The target is the cell division protein ZapA from Muribaculaceae, and the starting design is a helical minibinder of 93 residues.

Target sequence: MADNNKVRIWIQLADANQIALSVNPDEEESYRKAEELVNTLWRKWMNRFKDSSEDVLARVAFQFARLYLEAYGENRQVNDFLTDLNQQLDTLLSEDK

Starting binder sequence: SKKEEEEIIAKLNKLKSELKKVISKSKKTALNFAISMEFDDPEQLKEIAKKFKSFEKQAQAAIDMLEKKLKKSKSKDVKKILKEMIKEVKKHM

Modelled complex:
Amino acid sequence: MADNNKVRIWIQLADANQIALSVNPDEEESYRKAEELVNTLWRKWMNRFKDSSEDVLARVAFQFARLYLEAYGENRQVNDFLTDLNQQLDTLLSEDK
Amino acid sequence: SKKEEEEIIAKLNKLKSELKKVISKSKKTALNFAISMEFDDPEQLKEIAKKFKSFEKQAQAAIDMLEKKLKKSKSKDVKKILKEMIKEVKKHM
């Protein structure tokens, strides 16, 4: 189902051109935080690495992709464990329903 | 029977230990990530650890499930272990 309550925002990563996005109003804060995180790390690494702006941004993108993959794997492990825990507790505690 | 309850308690303690390991690993990974990015600001470490909204939802779902089973339990020893499990989940939120 399409949701027409979206708002248009503009995001700028590093010194690149702005990107227009349509986002749910209750998600706008997370998009702003993502922009802030990328730019904060990019500014730190621009001072640290003697690379072009584009190459530093590529390093930043790679690090966040690694974080995503590690967090995704751990989220899946936690979900699997919690599902298993719930089933084992039901069995051990003899819930009738 | 006392034997059945003792077996349940032993299995619950094992599950509690496994829960502790799973949650502890998640915290260790956030710290390792921050080290690999050479962050040296503790507030940035906390923010990275909290940024995954799905983890917070998982933790709350686990607490809700454990509290439901806690309310239905009649055994004092079982209640104690379930409370300890809830405490472990809350510690890492």

The binder lies along a largely helical surface of ZapA. From its first helix, Lys11 and Leu12 rest on target Leu92, Leu15 on target Leu85 and Gln88, Glu18, Leu19 and Val22 on target Phe81, and Phe33 on target Leu67. Its third helix sets Ala62, Met65 and Lys69 against a run of target leucines. Binder Glu38 and Lys69 form salt bridges with target Arg48 and Asp90, respectively.

Every structure and verdict here is a computed prediction, untested by experiment. Each mutant is made from, and compared with, the baseline, meaning the best design so far. Substitutions are always in the binder.

What happens with Leu19Tyr, in the first helix?

Result: The modelled interface deteriorates, and the starting design remains the baseline. Leucine lies against target Phe81, whereas the tyrosine mutant cannot be placed reliably. A larger ring with a polar hydroxyl may fit this greasy spot poorly.

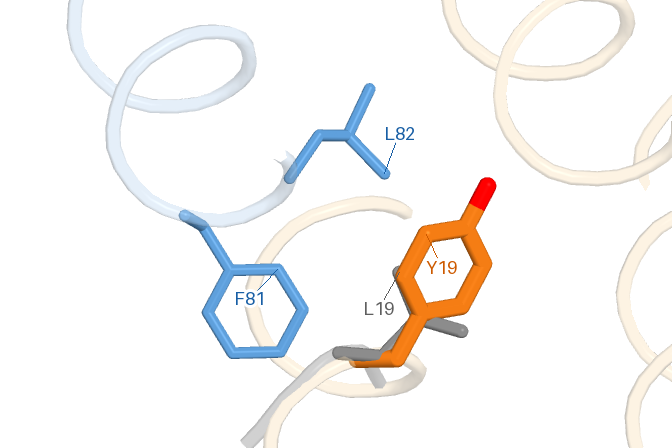
Leu19Tyr beside target Phe81 and Leu82, with the old side chain gray, the new one orange and target residues blue. Each close-up shows one of several predicted models, with close polar atoms joined by dashes; the text goes by what most predictions agree on, which may be fewer bonds.

How does Ser75Thr fare, in the loop after the third helix?

Result: This mutant is more likely to bind, by the model, and becomes the baseline. Serine has no lasting target contact, and threonine only grazes target Asp96. Elsewhere, binder Ile8, Thr29 and Met37 gain packing on target Glu95, Glu70 and Leu67, while binder Ser54 loses its hydrogen bond to target Asn75. The benefit may come from a small shift of the whole binder.

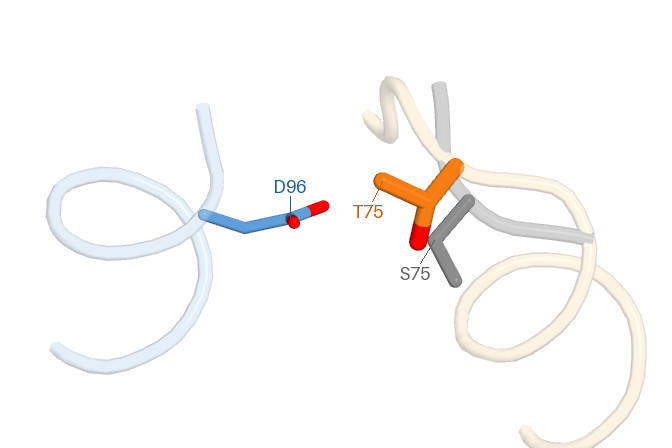
Ser75Thr near target Asp96, with the old binder laid onto the new pose.

Suppose we combine Glu4Gln in the first helix, Ser54Gly in a loop and Gln58Asn in the third helix?

Result: The modelled interface improves, and all three are kept. The shorter Asn58 preserves glutamine's hydrogen bond to target Asn79 and packing on target Val78, and adds contact with target Leu82. Gln4 and Gly54 hardly reach the target. Binder Lys50 also no longer sits near the like-charged target Lys33. No single substitution can claim the credit.

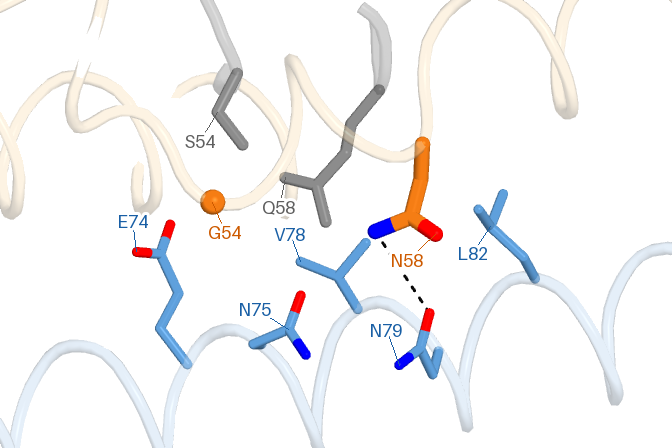
Gln58Asn and Ser54Gly with target Glu74, Asn75, Val78, Asn79 and Leu82.

What does Lys69Gln do in the third helix?

Result: Binding becomes far less likely, by the model, and the lysine stays. Its hydrocarbon stem lies on target Leu89 and Leu93, while its charged tip bonds to target Asn86 and Asp90. Glutamine is shorter and neutral, which may matter in this background, but the mutant has no dependable pose to inspect.

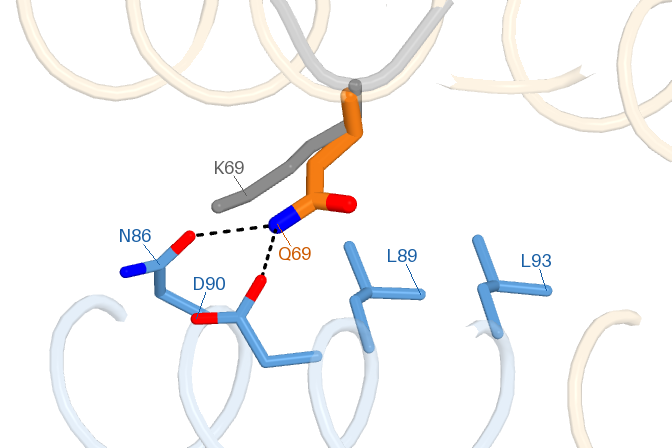
Lys69Gln with target Asn86, Leu89, Asp90 and Leu93.

And Phe33Ile, in the first helix?

Result: Here the modelled interface improves, giving a new baseline. Phenylalanine packs only against target Leu67, whereas isoleucine also meets target Glu70 and Ala71. A compact, branched hydrophobic group seems to nest against this helix better than a flat ring, even though binder Met37 loses touch with target Leu41.

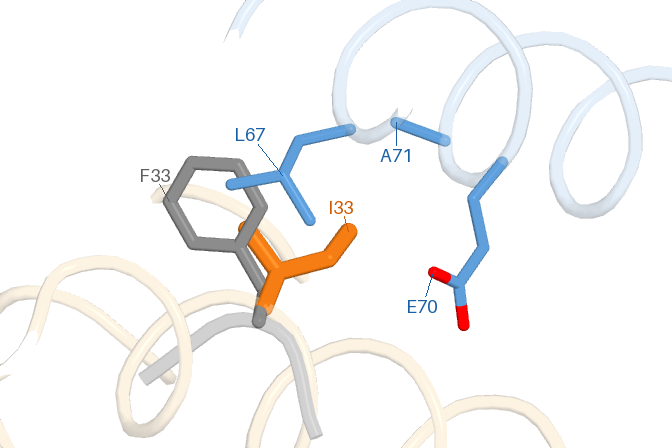
Phe33Ile with target Leu67, Glu70 and Ala71.

Does Val22Thr, also in the first helix, make a difference?

Result: The modelled interface is essentially unchanged, so valine remains. Both side chains rest on target Phe81. They have nearly the same shape, which probably explains why a hydroxyl is tolerated in place of a methyl.

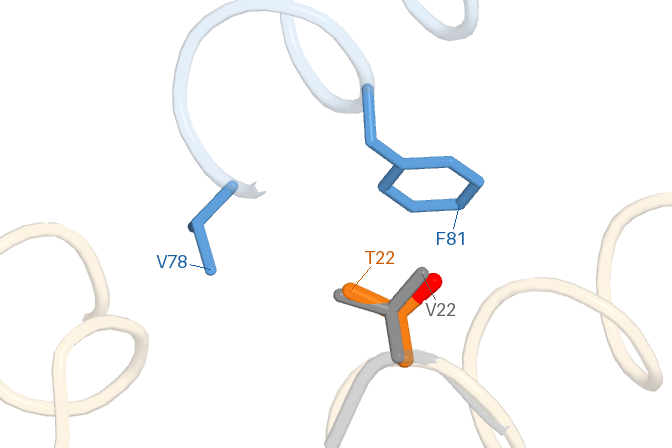
Val22Thr beside target Val78 and Phe81.

What about Ser26Ala in the first helix, together with Lys53Thr in a loop?

Result: By the model, the pair is more likely to bind, and both are carried forward. Position 26 trades a backbone hydrogen bond with target Glu74 for packing against it. Lys53 has no regular partner, but Thr53 makes a backbone hydrogen bond with target Asn75. Binder Lys25 also gains a salt bridge to target Glu74. Either substitution, or both, could be responsible.

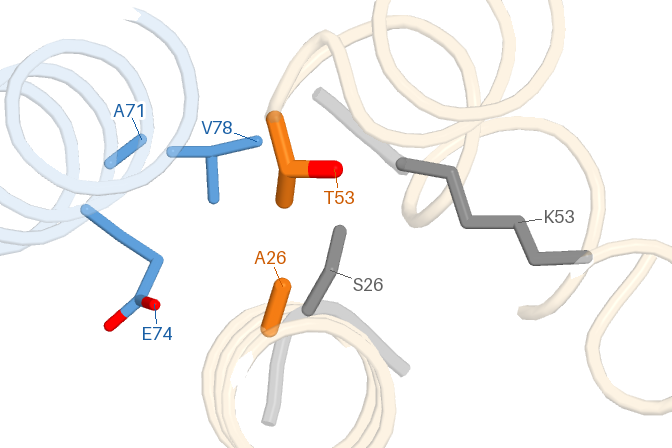
Ser26Ala and Lys53Thr with target Ala71, Glu74 and Val78.

What follows from Glu38Gly, in the loop after the first helix?

Result: The modelled interface holds about level, and the baseline stands. Glutamate packs on target Leu41, hydrogen-bonds to target Trp45 and pairs with target Arg48. Glycine retains only the backbone hydrogen bond with target Lys44. Evidently a well-connected side chain can be dispensable, perhaps because its bonds barely repay the cost of shedding water.

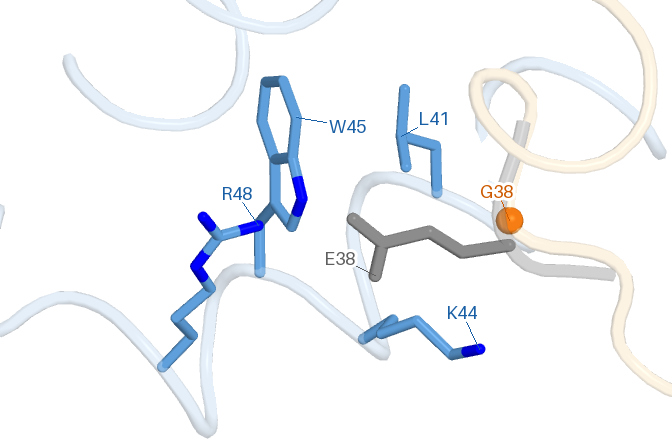
Glu38Gly with target Leu41, Lys44, Trp45 and Arg48.

What if we reverse a charge in the first helix with Lys11Glu?

Result: Binding is about as likely as before, by the model, and the substitution is not adopted. Both residues lean on target Leu92, suggesting that the stem matters more here than the charge at its end.

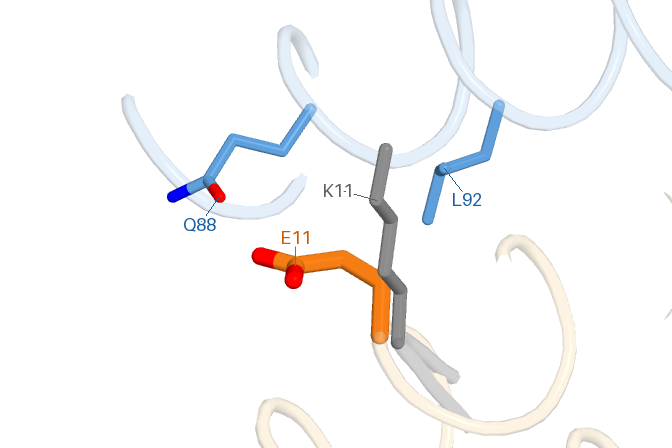
Lys11Glu beside target Gln88 and Leu92.

How does Lys69Gln behave on the present baseline, alongside Ser36Gln at the end of the first helix?

Result: The modelled interface shows little change, and neither is kept. Gln36 preserves serine's contacts with target Gln63 and Leu67 and adds a hydrogen bond to target Arg66. Gln69 hydrogen-bonds to target Asn86 and Asp90 and still meets target Leu89, though no longer Leu93. Binder Lys72 takes over the salt bridge to target Asp90. So Lys69 is replaceable in some settings, but we cannot tell whether Gln36 or the intervening substitutions make this possible.

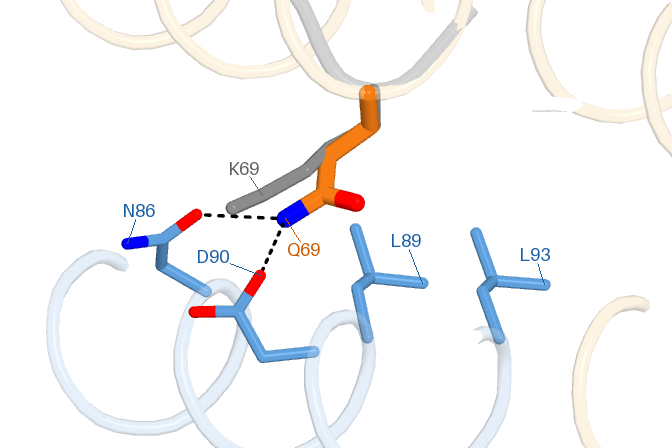
Lys69Gln with target Asn86, Leu89, Asp90 and Leu93.

Where does Ile33Lys take us?

Result: The modelled interface deteriorates sharply, so isoleucine stays. Lysine reaches the same target residues, Leu67, Glu70 and Ala71, but forms no salt bridge. Placing an unpaired charge against a largely nonpolar patch is the likely cost. Binder Lys25 also loses its bonds to target Glu74 and Gln77.

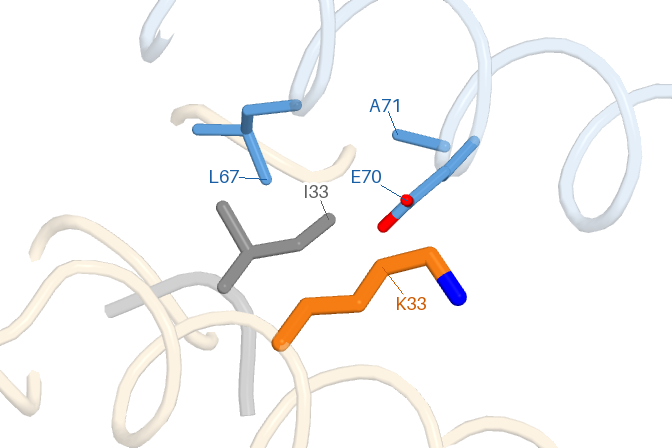
Ile33Lys with target Leu67, Glu70 and Ala71.

What should we expect of Lys69Leu?

Result: This mutant is less likely to bind, by the model, and is set aside. Leucine keeps the packing on target Leu89 and Leu93 but cannot bond to target Asn86 or Asp90. Binder Lys72 again pairs with target Asp90, apparently without making up the loss. The position seems to benefit from a polar tip.

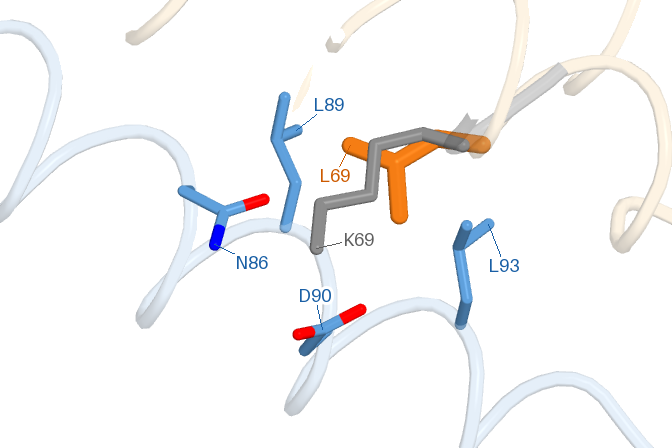
Lys69Leu with target Asn86, Leu89, Asp90 and Leu93.

How about Phe39Ile, in the loop after the first helix?

Result: The modelled interface improves, and this mutant becomes the baseline. Phenylalanine presses on target Glu36, Leu37 and Thr40, while isoleucine merely brushes target Leu37. The contacts do not explain the gain.

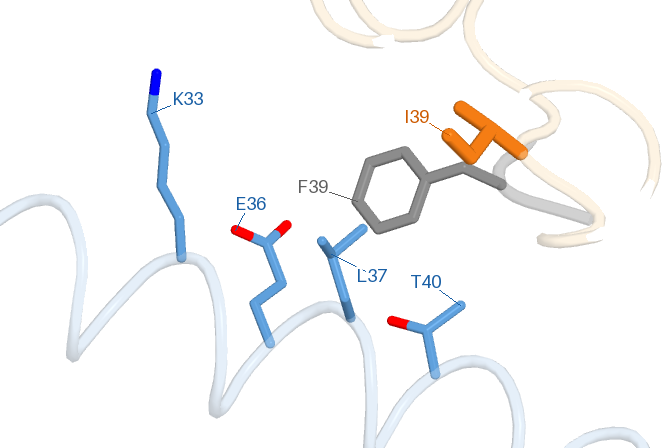
Phe39Ile with target Lys33, Glu36, Leu37 and Thr40.

What does Ile33Ala do?

Result: Binding is less likely, by the model, and isoleucine is retained. Alanine scarcely reaches target Leu67 and gives up target Glu70 and Ala71. Binder Phe52 now contacts target Leu67 and Ala71, but binder Thr29 and Asn58 lose hydrogen bonds to the target. A lone methyl is probably too small to fill the site.

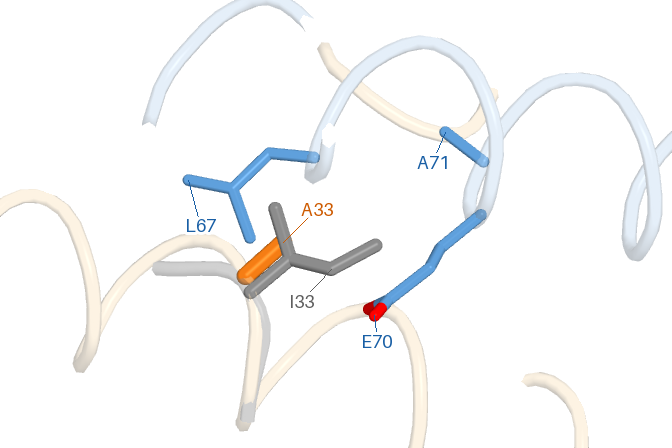
Ile33Ala with target Leu67, Glu70 and Ala71.

Suppose Lys11Arg and Glu18His in the first helix join Leu82Lys in the fourth?

Result: The modelled interface deteriorates badly, and none is kept. The original residues pack on target Leu92, Phe81 and Leu89, respectively, but the mutant finds no convincing placement. A charge against target Leu89 is a plausible culprit, although it is not tested alone.

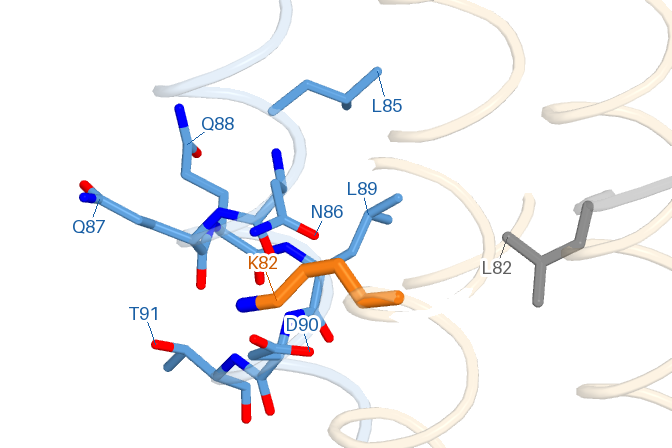
Leu82Lys near target Leu85, Asn86, Leu89 and Asp90, with the mutant laid onto the earlier design's pose.

What comes of Leu12Phe in the first helix, Glu38Leu in the following loop and Leu66Gly in the third helix?

Result: By the model, binding is much less likely, so the baseline is unchanged. No trustworthy pose emerges. Leu12 had rested on target Leu92, Glu38 had bonded to target Trp45 and Arg48, and Leu66 had just skimmed target Leu85 and Leu89. Glycine may weaken the helix, or phenylalanine may crowd its site, but the effects cannot be separated.

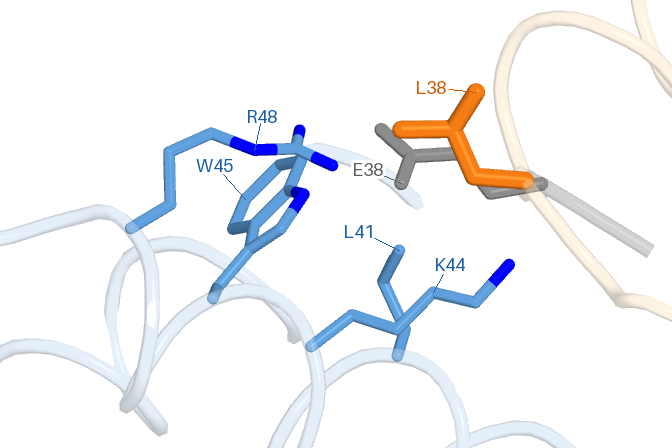
Glu38Leu near target Leu41, Lys44, Trp45 and Arg48, with the mutant laid onto the earlier design's pose.

Does Gln44Lys, in the second helix, change anything?

Result: The modelled interface is much the same, and glutamine stays. Its faint contact with target Glu36 becomes a salt bridge with lysine. An ion pair at the edge of a site, presumably competing with water, need not bring any advantage.

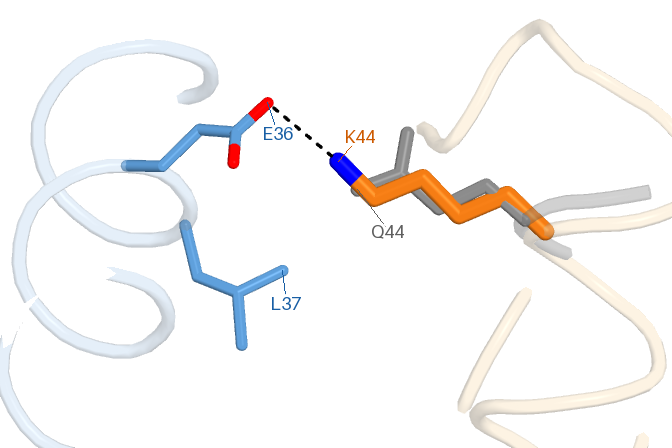
Gln44Lys beside target Glu36 and Leu37.

And what of Glu38Trp and Asp40Trp in the loop, with Ile48Phe in the second helix?

Result: A large deterioration of the modelled interface follows, and all three are dropped. Trp38 packs on target Leu41 and Lys44 but loses glutamate's hydrogen bonds and its salt bridge to target Arg48. Trp40 forfeits aspartate's salt bridge to target Lys44 and finds no stable partner. Phe48 sits more firmly on target Leu37 than isoleucine did. Since glycine is tolerated at position 38, the added bulk or the loss of both acids may be to blame.

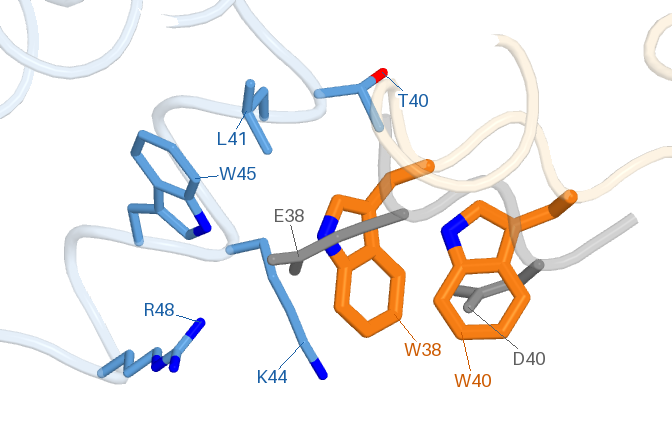
Glu38Trp and Asp40Trp with target Thr40, Leu41, Lys44, Trp45 and Arg48.

The best design overall is therefore the baseline reached with Phe39Ile. It carries Glu4Gln, Ser26Ala, Phe33Ile, Phe39Ile, Lys53Thr, Ser54Gly, Gln58Asn and Ser75Thr. Its interface is predicted with confidence, and by the model it is far more likely to bind than the starting design.

Final binder sequence: SKKQEEEIIAKLNKLKSELKKVISKAKKTALNIAISMEIDDPEQLKEIAKKFTGFEKNAQAAIDMLEKKLKKSKTKDVKKILKEMIKEVKKHM

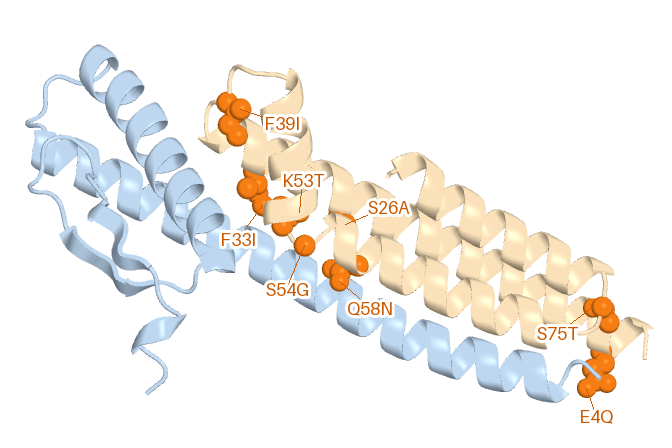
The whole final complex, with the target pale blue, the binder pale orange and the side chains that differ from the start as orange spheres.

What, then, does ZapA want from a binder? The predictions favor nonpolar cover along the target stripe from Val78 and Phe81 through Leu82, Leu85 and Leu89 to Leu92, supplied by binder Leu12, Leu15, Leu19, Val22, Ala62, Met65 and Leu82. At binder position 33 they favor a medium, branched hydrophobic residue against target Leu67 and Ala71, with isoleucine ahead of phenylalanine, alanine and lysine. At position 69 they favor a long stem with a polar tip, most dependably lysine, to cover target Leu89 and Leu93 while bonding to target Asn86 and Asp90.

Around target Glu74 and Asn75, the predictions favor the small binder residues Ala26, Thr53, Gly54 and Asn58, though these are only tested in groups. Isoleucine is preferred to phenylalanine at binder position 39, and threonine to serine at 75. There is some latitude at binder positions 11, 22, 38 and 44, and salt bridges at the margins count for little individually. The things to avoid are tyrosine at 19, a charge or a very small side chain at 33, a purely greasy residue at 69 and, less certainly, bulky aromatics in the loop facing target Lys44 and Arg48.